Researcher: The target is an AlpA family phage regulatory protein from Gammaproteobacteria. Its site combines a helix near the N-terminus with neighbouring loops and part of a later helix.

Target sequence: MNDELFEKRAGILKLYGEEERLISETERCRRTGISRTTWWRMQKAGETPPASSVGKGKARWLLSDILLWINTLSKS

Starting minibinder, 87 residues: SLVVLSPRQDRAFRRLVFVYFRAYGRDLAAEARTRRQRREARRVARAAKRPKSKAGRRAMREFKRKLRRLRDRHGASLEAAVESVLQ

Predicted starting complex, target first:
């Protein structure tokens, strides 16, 4: 059982004082500081967490995915 | 901690649970070190692609049971919200 994996997501949400949710592209841009165009290229290259829906609705991301991704970039 | 969800809220929450299941599969793949662990990660990933299949429904039930067990050890907000929907 990978309790550490679950704790990692719960921990980052708690650190930010947030609850788990799906976030909009506007919020993803604001939190990451990365333009839609640049993000799309990074997504195609496999460098970002994936969007939760494609082709039928507006793109959404799991908040814990985005927060972990941001904090992984700052590791030494 | 118990929340009564409208039908619209229930659908939104089920979508969130499914997205979290896919994220769990990615976490398993990222942390896998053995061939057994990599096989499990692939099994979860395949189940996420075909959620209505027999194998997909079984994998989701296993995932929901894991969430219930983790509730006993870690009171995360997602676990609590998921548990309220599962009742």
């Amino acid at each position: 059982m990978n309790d550490e994996l679950f704790e990692k997501r719960a921990g980052i949400l708690k650190l930010y004082g947030e609850e788990e949710r799906l976030i909009s592209e506007t919020e993803r841009c604001r939190r990451t500081g990365i333009s839609r165009t640049t993000w799309w290229r990074m997504q195609k290259a496999g460098e970002t967490p994936p969007a939760s829906s494609v082709g039928k609705g507006k793109a959404r991301w799991l908040l814990s995915d985005i927060l972990l991704w941001i904090n992984t970039l700052s590791k030494s | 901690s118990l929340v009564v969800l409208s039908p619209r809220q229930d659908r939104a929450f089920r979508r969130l649970v499914f997205v979290y299941f896919r994220a769990y599969g990615r976490d398993l793949a990222a942390e896998a070190r053995t061939r057994r662990q990599r096989r499990e990660a692939r099994r979860v990933a395949r189940a996420a692609k075909r959620p209505k299949s027999k194998a997909g429904r079984r994998a989701m039930r296993e995932f929901k049971r894991k969430l219930r067990r983790l509730r006993d050890r870690h009171g995360a907000s997602l676990e609590a919200a998921v548990e309220s929907v599962l009742q």

How do they meet?

Modeller: The binder's first and third helices cover a hydrophobic patch that includes target L5, F6, L22 and L62, bordered by charged residues such as R9 and D65. All structures and binding effects discussed here are predicted, and none is measured.

Researcher: Take binder edits R26K + L67P + E79D. R26 pairs with target D65 and touches P50, L67 rests on target F6, and E79 has no steady contact. Does the variant gain or lose affinity?

Modeller: It is predicted to lose a great deal, and no reliable bound arrangement emerges. Proline probably disrupts helix 3, though the three edits cannot be judged separately.

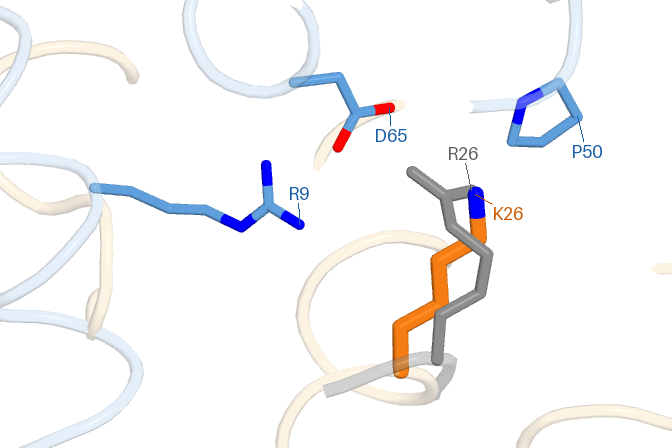
R26K overlaid on the starting pose near target R9, P50 and D65, with the old side chain gray, the new one orange and target residues blue. Throughout, dashed lines are the polar contacts of just the one model drawn; the text goes by what most predictions agree on, which may be fewer bonds.

Researcher: In Y20K + R22F + K66H, Y20 lies against target F6 and R9, R22 hydrogen-bonds to the target's S52 backbone, and K66 meets target M1. Keep it or drop it?

Modeller: Drop it; predicted binding suffers badly, leaving the new contacts unknown. Putting a charged lysine beside target F6 and R9 is one plausible cost, and losing the backbone hydrogen bond another.

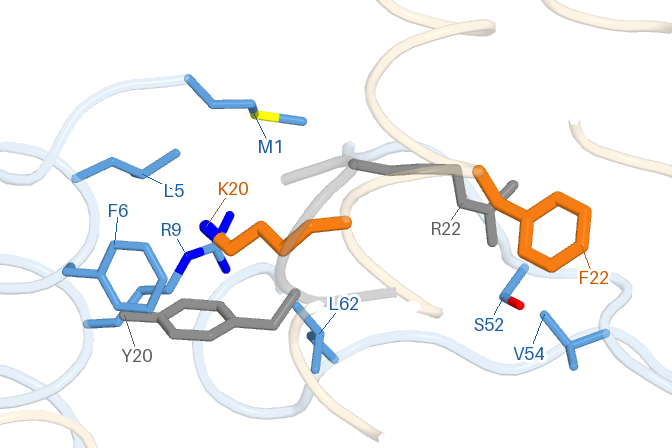
Y20K and R22F, with target F6, R9 and S52.

Researcher: What about D27E + K66M? D27, in helix 1, touches target L5 and forms a salt bridge with R9, while K66 contacts target M1. Is binding raised, lowered or preserved?

Modeller: Sharply lowered in the prediction, with no dependable pose. Glutamate keeps the charge and methionine keeps a long side chain, so the contacts offer no clear explanation.

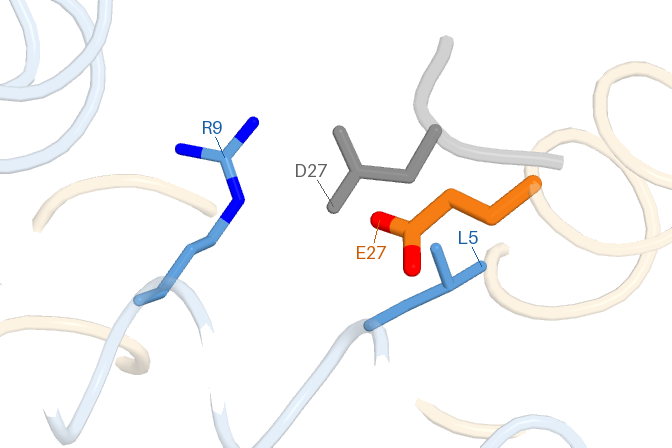
D27E overlaid on the starting pose beside target L5 and R9.

Researcher: R26H + L28V changes the arginine paired with target D65 and a leucine resting on target L5. What happens to affinity?

Modeller: Computed affinity falls steeply, and the binder's placement becomes uncertain. Histidine is shorter and mostly neutral, so it probably cannot replace the salt bridge; valine may also cover target L5 less well.

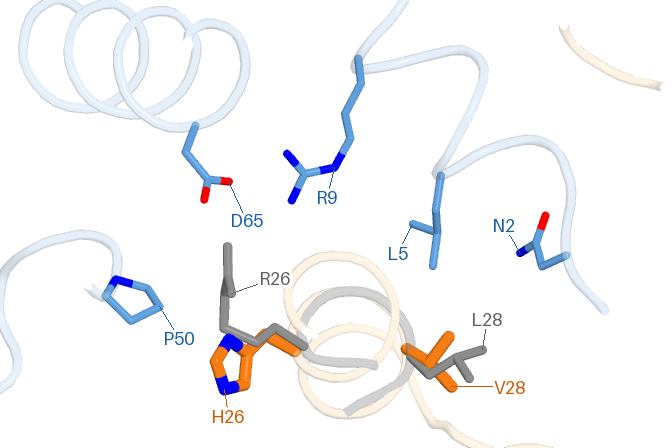
R26H and L28V, with target L5, P50 and D65.

Researcher: Would you keep R15E + D27F + L67N? R15 touches target L22 and hydrogen-bonds to S53, D27 pairs with target R9, and L67 contacts target F6.

Modeller: No; modelled binding is far weaker, without a credible complex. Polar asparagine seems a poor partner for the target's F6 ring, but any of the edits could contribute.

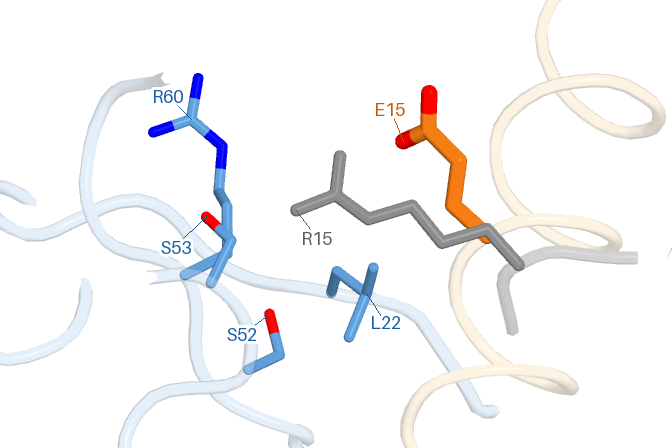
R15E overlaid on the starting pose near target L22 and S53.

Researcher: V19A + L67I alters the valine nestled among target L22, S52 and L62, and the leucine on target F6. Does that raise, lower or preserve binding?

Modeller: It lowers predicted binding, though less drastically than the earlier variants. The pose is unresolved. Alanine may leave a gap, and beta-branched isoleucine may sit less comfortably in helix 3.

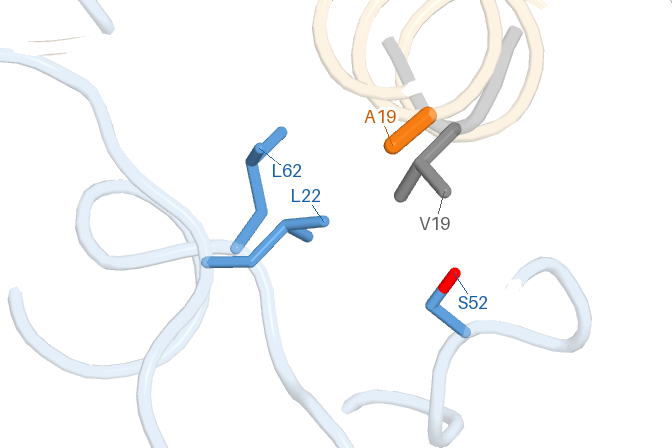
V19A among target L22, S52 and L62.

Researcher: With R26E + L28E + H74R, the old residues contact target D65, L5 and E7 respectively, the histidine through a hydrogen bond. Is affinity gained or lost?

Modeller: A large loss is expected, and no pose is trustworthy. Glutamate at 26 would probably repel target D65, while glutamate at 28 would bring charge against a hydrophobic side chain.

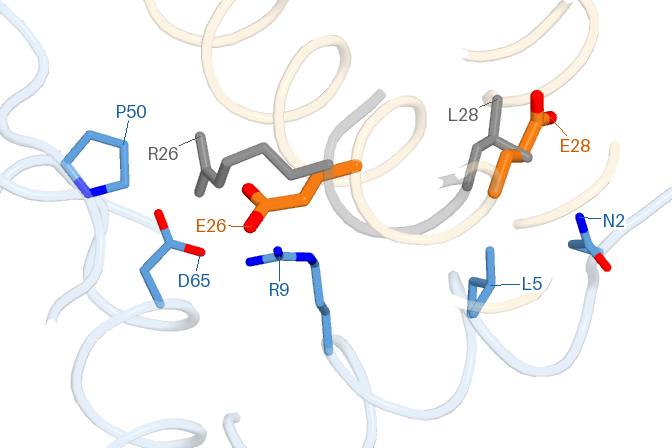
R26E and L28E overlaid on the starting pose near target L5, R9 and D65.

Researcher: D27W + R73H replaces the aspartate beside target L5 and R9, and an arginine that only grazes target D3. Keep or drop?

Modeller: Drop it; computed binding is much poorer, with no settled arrangement. Tryptophan may be too bulky here, although its effect is not isolated.

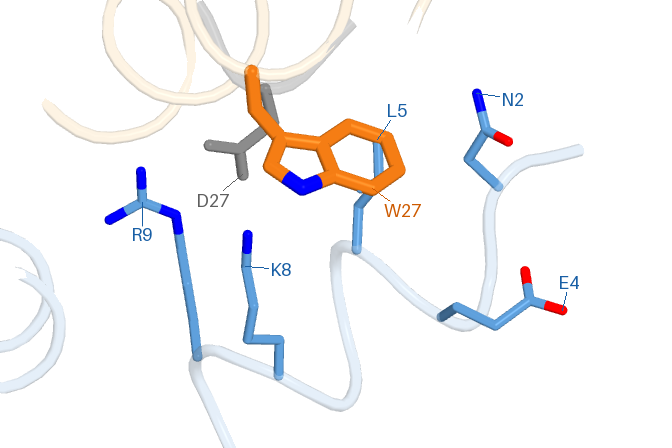
D27W overlaid on the starting pose near target L5, K8 and R9.

Researcher: In Y20N + R69P, Y20 leans on target F6 and R9, while R69 has no consistent partner. Which way does binding move?

Modeller: Far down, by prediction, and the contacts cannot be assigned. Small, polar asparagine probably gives up hydrophobic packing. Proline can also distort helix 3 without ever touching the target.

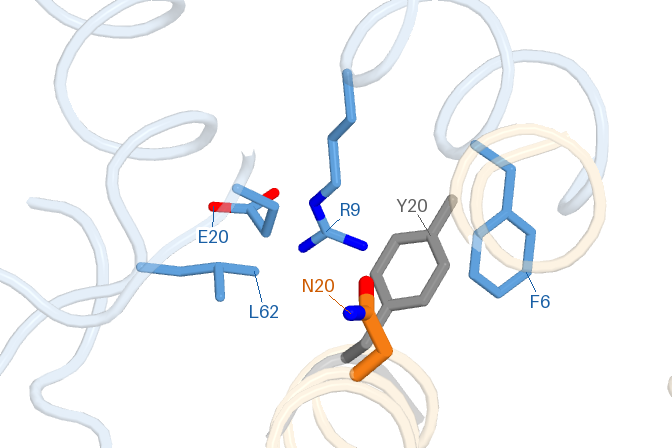
Y20N, with target F6, R9, E20 and L62.

Researcher: Consider L67M + R69F + A76L. L67 sits on target F6, R69 lacks a steady contact, and A76, in the loop after helix 3, just brushes target F6. Does it gain or lose affinity?

Modeller: It gains predicted affinity and becomes the current lead, carrying all three edits forward. M67 still rests on target F6, F69 grazes target D3, and L76 lightly meets target L13 and E20.

Helix 1 contacts shift too: binder R15 and V19 trade target L22 for V54, binder L16 leaves target R21, and binder Y20 reaches target E20. Flexible methionine and the larger leucine may improve the fit, but no single edit can take the credit.

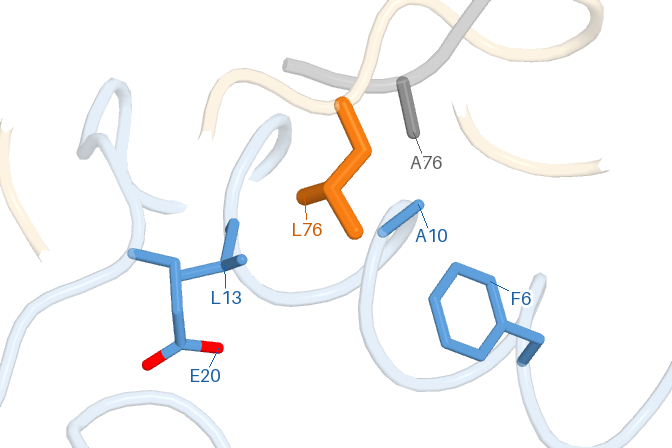
A76L, with target F6, A10, L13 and E20.

Researcher: On that lead, R26Y + R73K replaces two arginines that form salt bridges, with target D65 and D3 respectively. Is it worth keeping?

Modeller: Drop it; binding is predicted to suffer heavily, and no clear pose remains. Tyrosine cannot supply a positive charge for target D65, and lysine may not reproduce arginine's reach.

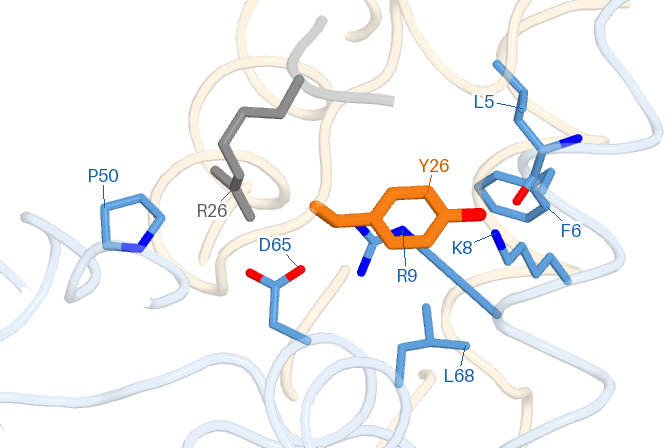
R26Y overlaid on the lead's pose near target R9, P50 and D65.

Researcher: How does R73Y + H74N + S84L affect binding? R73 pairs with target D3, H74 hydrogen-bonds to target E7, and S84, in helix 4, bonds to the target's L22 backbone.

Modeller: It greatly lowers modelled binding, leaving the interface undefined. Three polar contacts are at stake together. Leucine has no hydroxyl to replace serine's, which may be part of the cost.

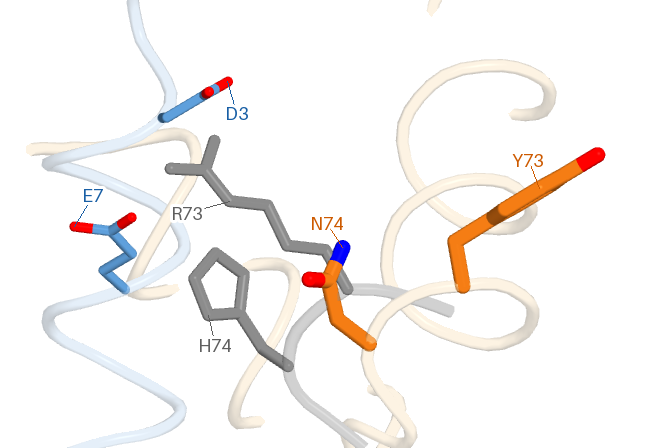
R73Y and H74N overlaid on the lead's pose beside target D3 and E7.

Researcher: D27L + Q87M changes the aspartate at target L5 and R9, and the terminal glutamine that skims target R60. More affinity or less?

Modeller: Much less is predicted, with no reliable placement. An uncharged leucine may be unwelcome beside the target's charged R9, though Q87M cannot be excluded as a cause.

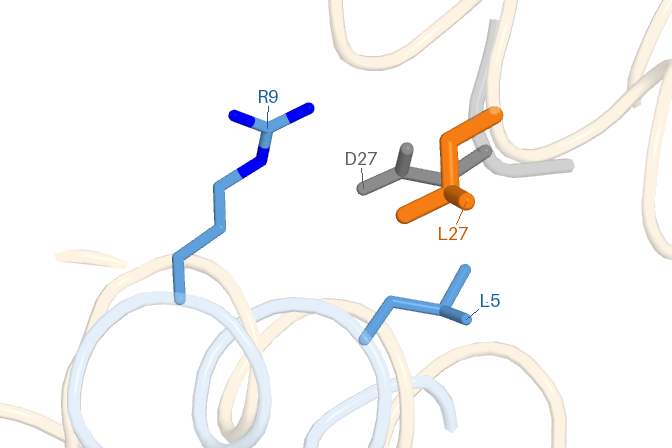
D27L overlaid on the lead's pose beside target L5 and R9.

Researcher: In V19P + A23N + S84W, V19 touches target V54 and L62, A23 lies at the edge of target R9, L62 and D65, and S84 bonds to target L22. Would you keep it?

Modeller: I would drop it; expected binding is far worse, and the pose is indeterminate. Proline probably disturbs helix 1, and tryptophan may not fit where serine approaches the target's backbone.

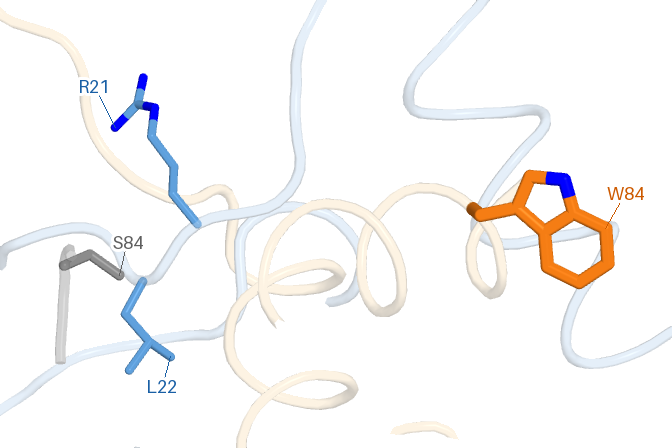
S84W overlaid on the lead's pose beside target R21 and L22.

Researcher: F69R + R71F restores arginine where F69 grazes target D3, and replaces R71, a helix 3 residue with no stable target contact. Is binding raised, lowered or preserved?

Modeller: Predicted binding is raised greatly, and this becomes the current lead. F71 lies against target F6 and E20, while R69 makes no steady contact. Binder H74 gains packing with target F6 and A10, and binder L76 settles onto target L13. A few contacts go, including binder V19 with target V54.

The new ring probably completes a hydrophobic cluster around target F6. That points to R71F, although the reversal at 69 could also contribute.

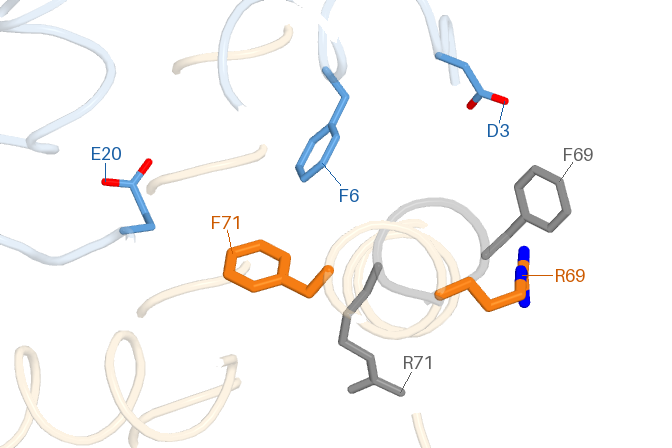
R71F and F69R, with target D3, F6 and E20.

Researcher: Take Y20E + S84W. Binder Y20 now touches target F6, R9 and L62 and hydrogen-bonds to target E20. Binder S84 touches target R21 and bonds to L22 and R60. Does it gain or lose affinity against the current lead?

Modeller: It loses heavily in the prediction, with no convincing complex. The new glutamate would face a hydrophobic patch and the target's own E20, and tryptophan may again crowd the target loop.

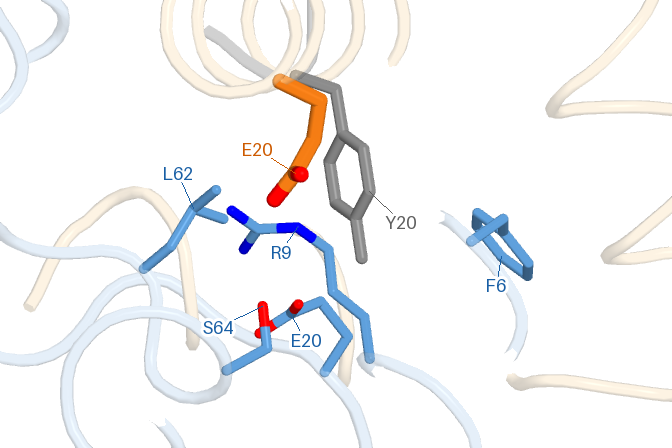
Y20E overlaid on the lead's pose near target F6, R9, E20 and L62.

Researcher: Y20M + D27R replaces that same tyrosine, plus the aspartate that touches target L5 and pairs with R9. Keep or drop?

Modeller: Either way; predicted binding hardly shifts, so the current lead stays. M20 retains packing only with target L62. R27 touches target L68, despite lying near the like charges of target K8 and R9. Binder R22 and H74 gain hydrogen bonds to target S53 and E7.

Methionine may preserve enough hydrophobic bulk, with the new contacts offsetting the losses. In this combination, neither the tyrosine ring nor the salt bridge at 27 is indispensable.

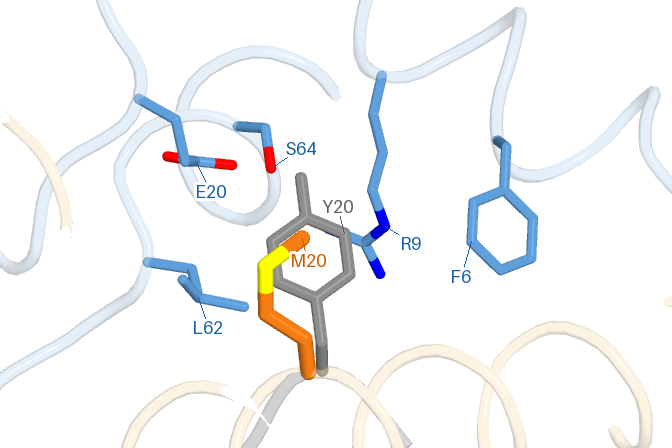
Y20M, with target F6, R9, E20 and L62.

Researcher: In Y24L + S84R, Y24 rests on target M1 and L5 and hydrogen-bonds to the N2 backbone, while S84 holds target R21, L22 and R60. What does that do to binding?

Modeller: It lowers computed binding severely, and no pose can be trusted. Leucine lacks tyrosine's hydroxyl, and arginine may be too long for serine's place; either could account for it.

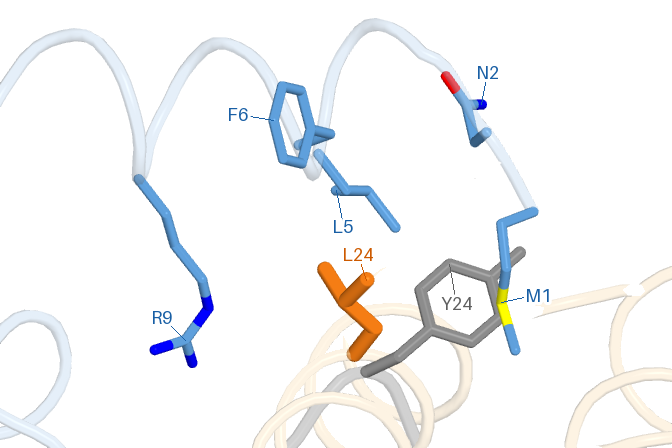
Y24L, with target M1, N2 and L5.

Researcher: Which design ranks best overall?

Modeller: The one carrying L67M + R71F + A76L, with position 69 back at its original arginine. It is predicted to bind far better than the start, and its interface is modelled with confidence.

Its sequence: SLVVLSPRQDRAFRRLVFVYFRAYGRDLAAEARTRRQRREARRVARAAKRPKSKAGRRAMREFKRKMRRLFDRHGLSLEAAVESVLQ

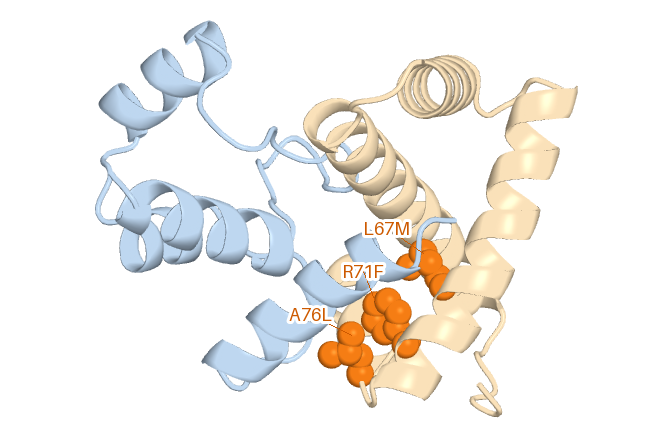
The whole final complex, with the target pale blue, the binder pale orange and side chains that differ from the start as orange spheres.

Researcher: What does this target want from a binder?

Modeller: The predictions favor hydrophobic coverage of its N-terminal helix. Binder Y20, L70, F71, H74 and L76 surround target F6, with an aromatic ring at 71 and a leucine at 76 that reaches target A10 and L13. Binder Y24 and L28 cover target L5, and valine at 19 meets target S52 and L62.

Around that core, they favor arginines at binder 26 and 73 for target D65 and D3, and a small hydrogen-bonding serine at 84 against the target's backbone. Tyrosine at 20 with aspartate at 27 works, and methionine with arginine does about as well.

They argue against proline within helices, charged or small polar residues at 20, large hydrophobic residues at 27, replacing R26, and bulk at 84. Each of those warnings is an inference from edits made in combination.